# Nanobody design against a VVA1548 family CRISPR-associated protein

The target is a CRISPR-associated protein of the VVA1548 family from Pseudomonadota, possibly a single domain of it.

Target sequence: MTLWLVTRHAGALEWLARRGLQGGRIVPHLDPAWIQAGDRVVGTLPVQLVAAVCARGARYEHLSVMLPAELRGRELSADTLERHGARLEPYYAERIAAVRR

Starting nanobody (VHH) sequence: QVQLVESGGGLVQAGGSLRLSCAVSGRTVSTFHMGWFRQAPGKEREFVAGITRRSDFTYVADSAKGRFTISRDNAKNSVYLQMDSLKPEDTALYYCAAGDRVRIGPVTSPEFYEYWGQGTQVTVSS

In silico complex, binder last:
Amino acid sequence: MTLWLVTRHAGALEWLARRGLQGGRIVPHLDPAWIQAGDRVVGTLPVQLVAAVCARGARYEHLSVMLPAELRGRELSADTLERHGARLEPYYAERIAAVRR
Amino acid sequence: QVQLVESGGGLVQAGGSLRLSCAVSGRTVSTFHMGWFRQAPGKEREFVAGITRRSDFTYVADSAKGRFTISRDNAKNSVYLQMDSLKPEDTALYYCAAGDRVRIGPVTSPEFYEYWGQGTQVTVSS
Repeated sequence: MTLWLVTRHAGALEWLARRGLQGGRIVPHLDPAWIQAGDRVVGTLPVQLVAAVCARGARYEHLSVMLPAELRGRELSADTLERHGARLEPYYAERIAAVRR
Repeated sequence: QVQLVESGGGLVQAGGSLRLSCAVSGRTVSTFHMGWFRQAPGKEREFVAGITRRSDFTYVADSAKGRFTISRDNAKNSVYLQMDSLKPEDTALYYCAAGDRVRIGPVTSPEFYEYWGQGTQVTVSS
């Protein structure tokens, strides 16, 4: 079972390490083909990748934080993330299957 | 027509075990995300454990990690919560929940689930 930490940001990695999530594979982008059932994926994935992760039988945890607009898109320290309520939320997503009409 | 019926609650001494059952009628259990929630008097309903329909992957709240296990039995159309190493803090009314309408959301949120049982009481004495 592989832990995937999907982020480029050093502050996010430090924040995760403070919560005991160290080691594993750190990647800037996730290829869903890498994911096996029982894997754990942590990041801020777009919804279609969350759905792909869940479809492969892996657990997704979203790094949720409530940032004011002036901080969005910036690389933030672990302390700043913590100050703004960063937390891990287990999320599920699935594609809506095409239906025949 | 979908109904969830919990059973298996009771009084148990600290350190003991209980197995809760949730019988699902009206639809096949495998078509649902299933969850267990609990509510102590004066507190909000809190997530305990869940299992998603696509992956059989389970989620367990930090307060129950290593002690509780959720499982699904498709032949009996049921979901179980095995509770080991029980503590007085586990005393609560335990609810089974089922969901199939929410396509994206946190699995720990009550709003992820559309159907709820009436609950079964678990009381853990010291």

The site centers on the target strand from Glu89 to Ala93 and the following loop, which carries Glu94 and Ile96. Beside it lie the helix residues Val47 and Cys54 and the stretch from Gly57 to Arg59. Numbering is sequential along each chain, with no antibody scheme applied. Every structure and binding outcome here is computed rather than measured. Each variant is made from the incumbent, the best design so far, and compared with it.

## 1. R54L, I104R, G105L and P106I

In the starting binder, CDR2 Arg54 lies against target Tyr92 and forms a salt bridge with Glu94. In CDR3, Ile104 contacts target Val47 and Ala93, Gly105 shares a backbone hydrogen bond with target Tyr92, and Pro106 rests on target Tyr91.

The variant is expected to be a much weaker binder. No reliable complex emerges, and the four changes cannot be separated, though placing a charge against a nonpolar patch is one plausible cost.

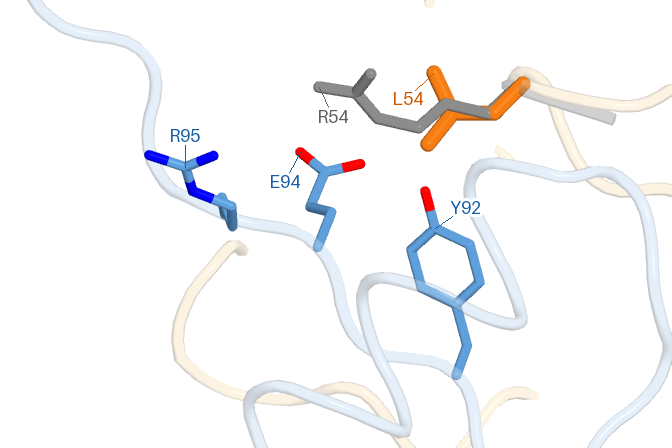
R54L laid onto the starting pose, with the old side chain gray, the new one orange, and target Tyr92, Glu94 and Arg95 blue. These views use one predicted model apiece and draw its polar contacts as dashes; the text counts only contacts that most of the models share.

## 2. I104L

This change swaps binder Ile104, which sits against target Val47 and Ala93, for its isomer. It is computed to be strongly unfavorable, and the binder has no dependable placement. Both residues are hydrophobic, so the shifted branch point may matter in this version of CDR3.

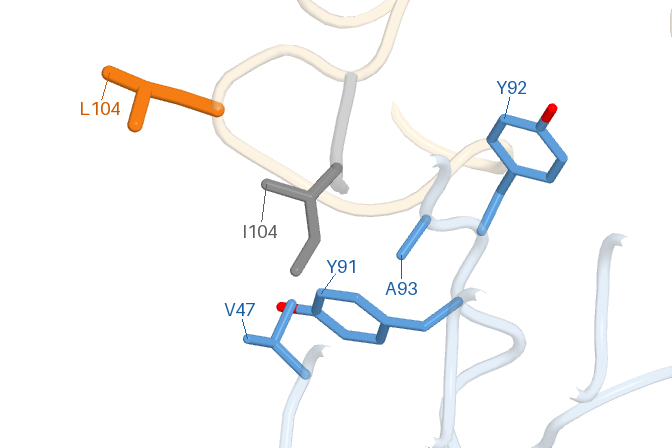
I104L laid onto the starting pose, beside target Val47, Tyr91, Tyr92 and Ala93.

## 3. P106I

Binder Pro106, resting on target Tyr91, becomes isoleucine. The change is expected to enhance affinity, and the variant becomes the incumbent. Ile106 keeps the Tyr91 contact and also reaches target Pro90, suggesting that a larger aliphatic side chain covers the strand more fully.

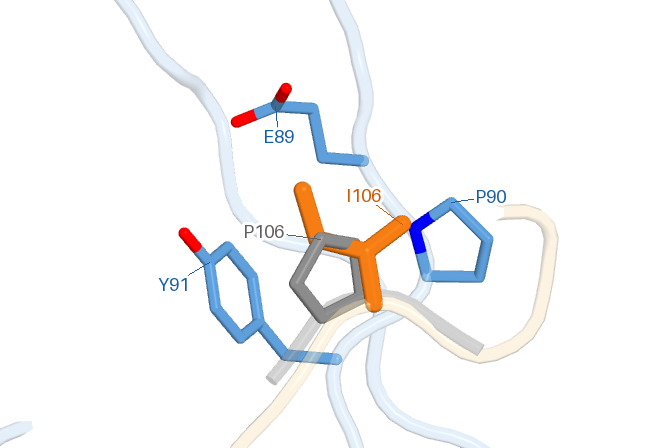
P106I beside target Glu89, Pro90 and Tyr91.

## 4. R53F, Y59F, R103Y and F112V

Binder Arg53 (CDR2) and Arg103 (CDR3) both form salt bridges with target Glu94, and Arg103 also bonds to its backbone and contacts Ile96. Binder Tyr59 (CDR2) lies on target Arg59 and Pro90, and Phe112 (CDR3) on target Tyr92.

Together the changes are expected to reduce affinity sharply, and they yield no trustworthy complex. Removing both charge partners of Glu94 while shrinking a neighbor of Tyr92 could be responsible.

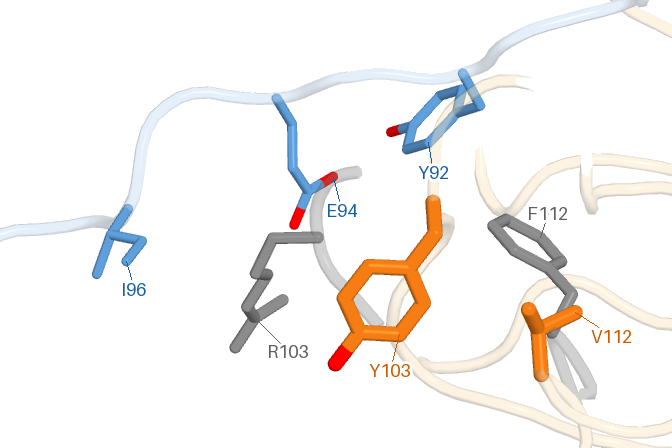
R103Y and F112V overlaid on the earlier pose, with target Tyr92, Glu94 and Ile96.

## 5. F57T

Threonine replaces binder Phe57, a CDR2 ring lying across target Gly38, Ala58 and Arg59. This variant is expected to be a stronger binder and takes over as incumbent. Thr57 touches target Gly57 and Arg59 and forms a hydrogen bond with the Gly57 backbone. A small hydroxyl side chain probably suits this accessible loop backbone better than a ring with no polar group.

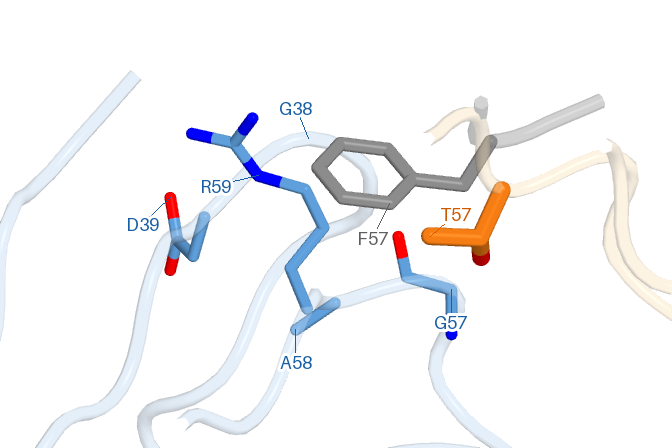
F57T among target Gly38, Asp39, Gly57, Ala58 and Arg59.

## 6. S55A

Binder Ser55 in CDR2, which only grazes target Cys54 and Gly57, loses its hydroxyl. The change is computed to be neutral and is not kept. Binder Ala55 brushes the same residues and the target's own Ala55, so the hydroxyl seems to contribute little.

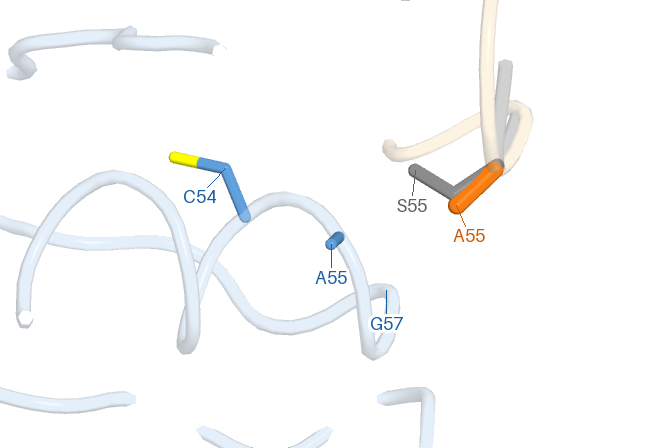
S55A near target Cys54, Ala55 and Gly57.

## 7. T52Y

Binder Thr52 in CDR2, which contacts target Tyr92, becomes tyrosine. Affinity is expected to stay about the same, and the incumbent stands. Tyr52 still meets Tyr92. Binder Tyr59 and Val107 gain packing with target Glu61 and Pro90, respectively, while binder Thr57 and Arg103 lose packing with target Gly57 and Glu94. These shifts may cancel out.

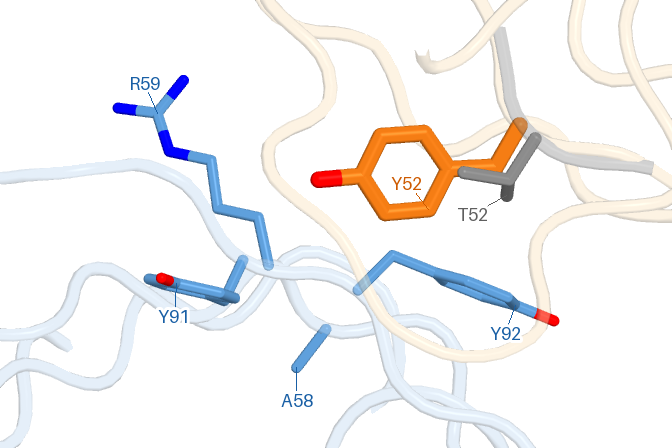
T52Y with target Ala58, Arg59, Tyr91 and Tyr92.

## 8. H33F, R101P, R103I and I106P

Binder His33 in CDR1 touches target Tyr92. In CDR3, Arg101 has no consistent partner, Arg103 engages target Glu94 and Ile96, and Ile106 spans target Glu89 to Tyr91.

The combination is computed to be highly unfavorable. Phe33 stays on Tyr92 and Pro101 reaches Glu94, but Ile103 only skims Tyr92 and Pro106 misses Pro90. Despite some new packing elsewhere, the backbone hydrogen bonds from binder positions 103 and 105 disappear, and binder Phe112 leaves Tyr92. The changes may jointly bend CDR3 out of its pairing with the strand.

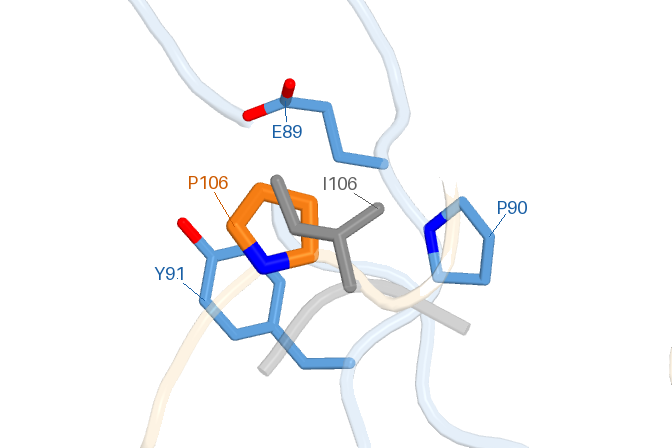
I106P beside target Glu89, Pro90 and Tyr91.

## 9. D56G, Y59H, R103I and I104L

In CDR2, Asp56 has no lasting target contact, and Tyr59 lies on target Arg59 and Pro90. In CDR3, Arg103 holds target Glu94 by salt bridge and backbone bond and touches Ile96, while Ile104 meets target Val47 and Ala93.

This set is expected to enhance affinity, and all four changes enter the incumbent. Gly56 remains off the target, and His59 keeps only Arg59. Ile103 gives up the salt bridge but retains the backbone bond and the nonpolar Ile96 contact. Leu104 adds target Tyr91 to Val47 and Ala93.

Better hydrophobic packing may help, but no single change can be credited. I104L alone is computed to be strongly unfavorable in the starting design, so its effect apparently depends on the surrounding sequence.

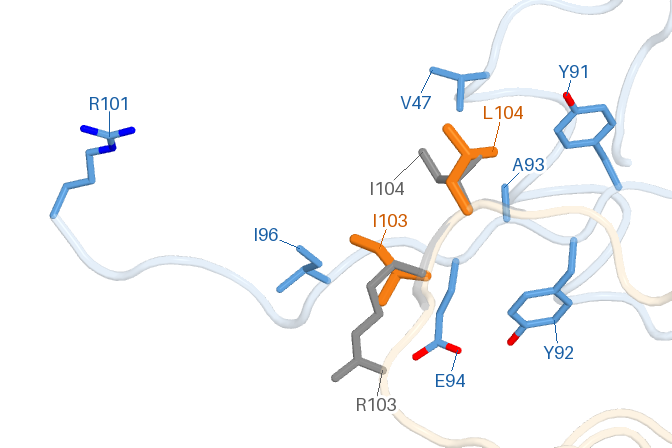
R103I and I104L with target Val47, Tyr91 to Glu94, and Ile96.

## 10. G105V

Valine replaces binder Gly105, whose backbone bonds to that of target Tyr92. The result is expected to be a far weaker binder, with no credible bound arrangement. There may be no room for a branched side chain, or the loop may need backbone angles that favor glycine.

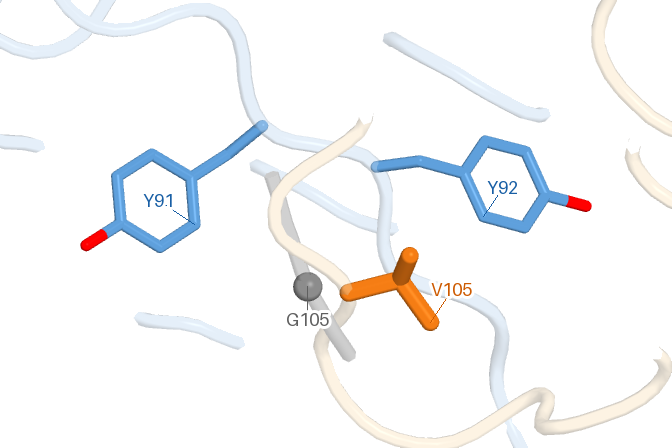
G105V placed on the earlier pose, next to target Tyr91 and Tyr92.

## 11. T31D

Binder Thr31 in CDR1, which has no stable contact with the target, becomes aspartate. The change is expected to leave affinity essentially unaltered and is dropped. Asp31 finds no partner either, and is probably too distant for its charge to matter.

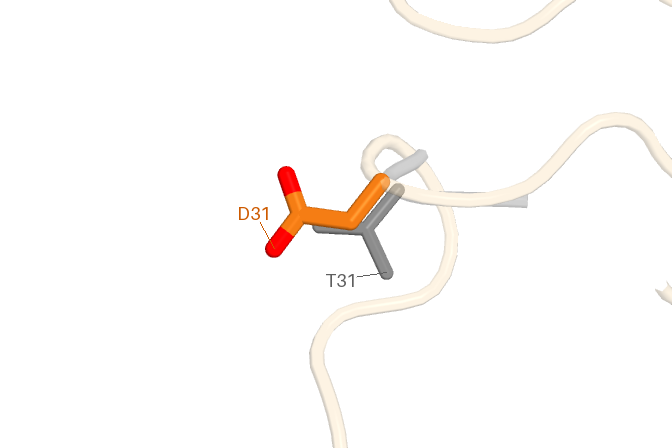
T31D, with no target residue close enough to be drawn.

## 12. T52I, T57F, I103F and I106P

Binder Thr52 touches target Tyr92, and Thr57 bonds to target Gly57 and contacts Arg59. Binder Ile103 engages target Glu94 and Ile96, and Ile106 covers target Glu89 to Tyr91.

These changes are expected to reduce affinity greatly. Ile52 and Phe103 preserve the earlier contacts, with added packing from Phe103 to Glu94 and from binder His59 to Pro90. However, Phe57 lies on target Gly38, Gly57 and Ala58 without the hydrogen bond, and Pro106 touches only Tyr91. Undoing F57T and P106I is a likely cause, though the other changes may contribute.

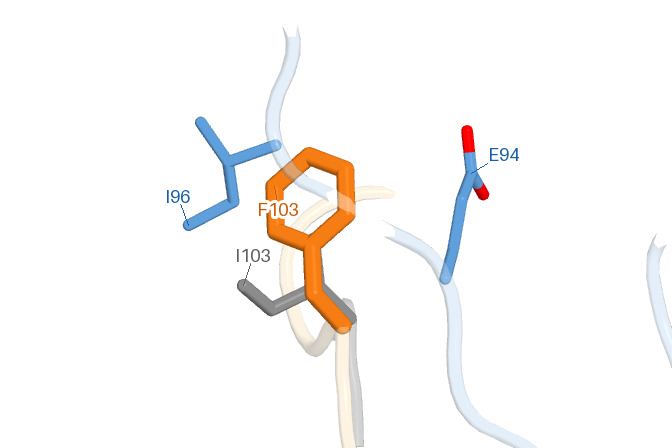
I103F beside target Glu94 and Ile96.

## 13. R53K, H59K, V107M and F112W

Binder Arg53 forms a salt bridge with target Glu94, and His59 contacts target Arg59. In CDR3, Val107 shares a backbone hydrogen bond with target Pro90, and Phe112 leans on target Tyr92.

The set is computed to be very unfavorable, leaving no reliable complex to inspect. Binder Lys59 might repel target Arg59, or the larger CDR3 residues might crowd the strand.

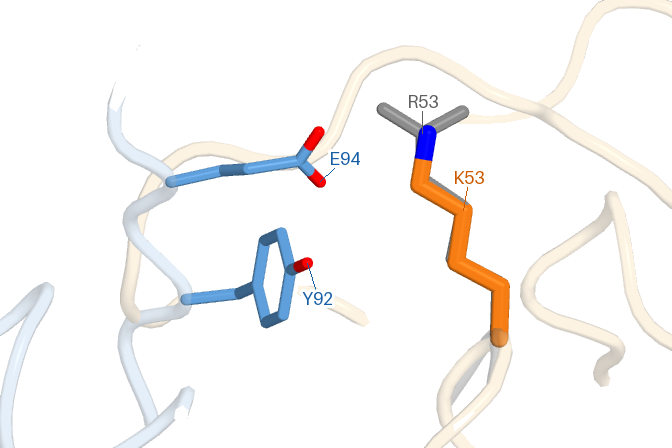
R53K overlaid on the earlier pose, with target Tyr92 and Glu94.

## 14. T52M

Methionine replaces binder Thr52, a neighbor of target Tyr92. The variant is expected to bind about as well as the incumbent, which stays. Met52 makes the same contact, and together with T52Y this suggests that extra bulk is tolerated here but adds little.

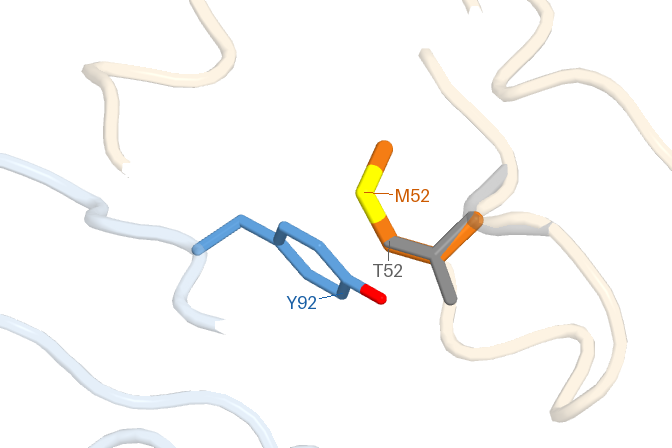
T52M against target Tyr92.

## 15. I106G

This change removes the side chain of binder Ile106, which lies along target Glu89, Pro90 and Tyr91. It is expected to reduce affinity severely, and the binder's position becomes uncertain. Lost packing and a looser loop are likely reasons, consistent with isoleucine also being preferred to the smaller proline.

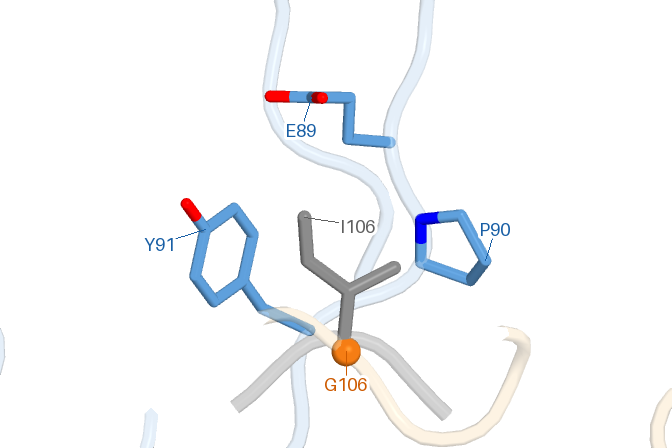
I106G placed on the earlier pose, beside target Glu89, Pro90 and Tyr91.

## 16. S55A

Alanine again replaces binder Ser55, which still just brushes target Cys54 and Gly57 in the current incumbent. The change is computed to make no appreciable difference and is not adopted. The same faint contacts persist, as would fit a position at the rim of the site.

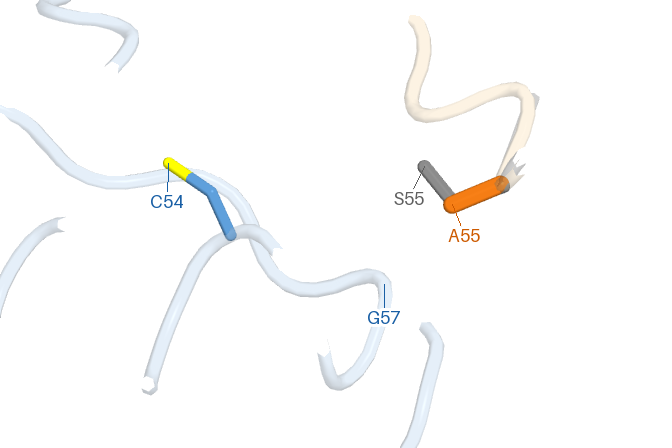
S55A near target Cys54 and Gly57.

## The best design

Variant 9 is the best overall, carrying D56G, F57T, Y59H, R103I, I104L and P106I. It is expected to be a much stronger binder than the starting nanobody, although its interface is predicted with only moderate confidence.

Final sequence: QVQLVESGGGLVQAGGSLRLSCAVSGRTVSTFHMGWFRQAPGKEREFVAGITRRSGTTHVADSAKGRFTISRDNAKNSVYLQMDSLKPEDTALYYCAAGDRVILGIVTSPEFYEYWGQGTQVTVSS

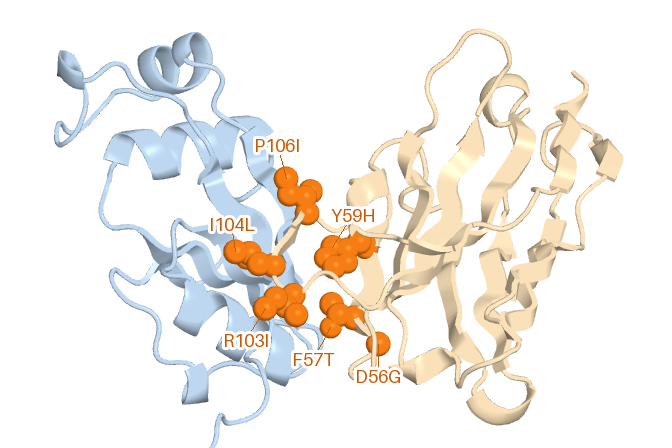
The final complex, with the target pale blue, the binder pale orange and side chains that differ from the start as orange spheres.

## What this target wants from a binder

The predictions favor a CDR3 paired along the target strand, with backbone hydrogen bonds from binder positions 103, 105 and 107 to target Glu94, Tyr92 and Pro90. They prefer glycine at 105 and a substantial aliphatic residue such as isoleucine at 106. Binder Ile103 and Leu104 suit the nonpolar surface at target Ile96, Val47 and Tyr91, but are supported only within the combination in variant 9.

In CDR2, the predictions favor a small hydrogen-bonding threonine at 57. The best design also keeps binder Arg53 opposite target Glu94, His59 on target Arg59, Thr108 on target Pro90, and His33, Thr52 and Phe112 around target Tyr92. Binder positions 31, 52 and 55 are indifferent to the single changes tried.

The models argue against bulk at 105, glycine or proline at 106, phenylalanine at 57, and combinations that pull the CDR3 backbone off the strand.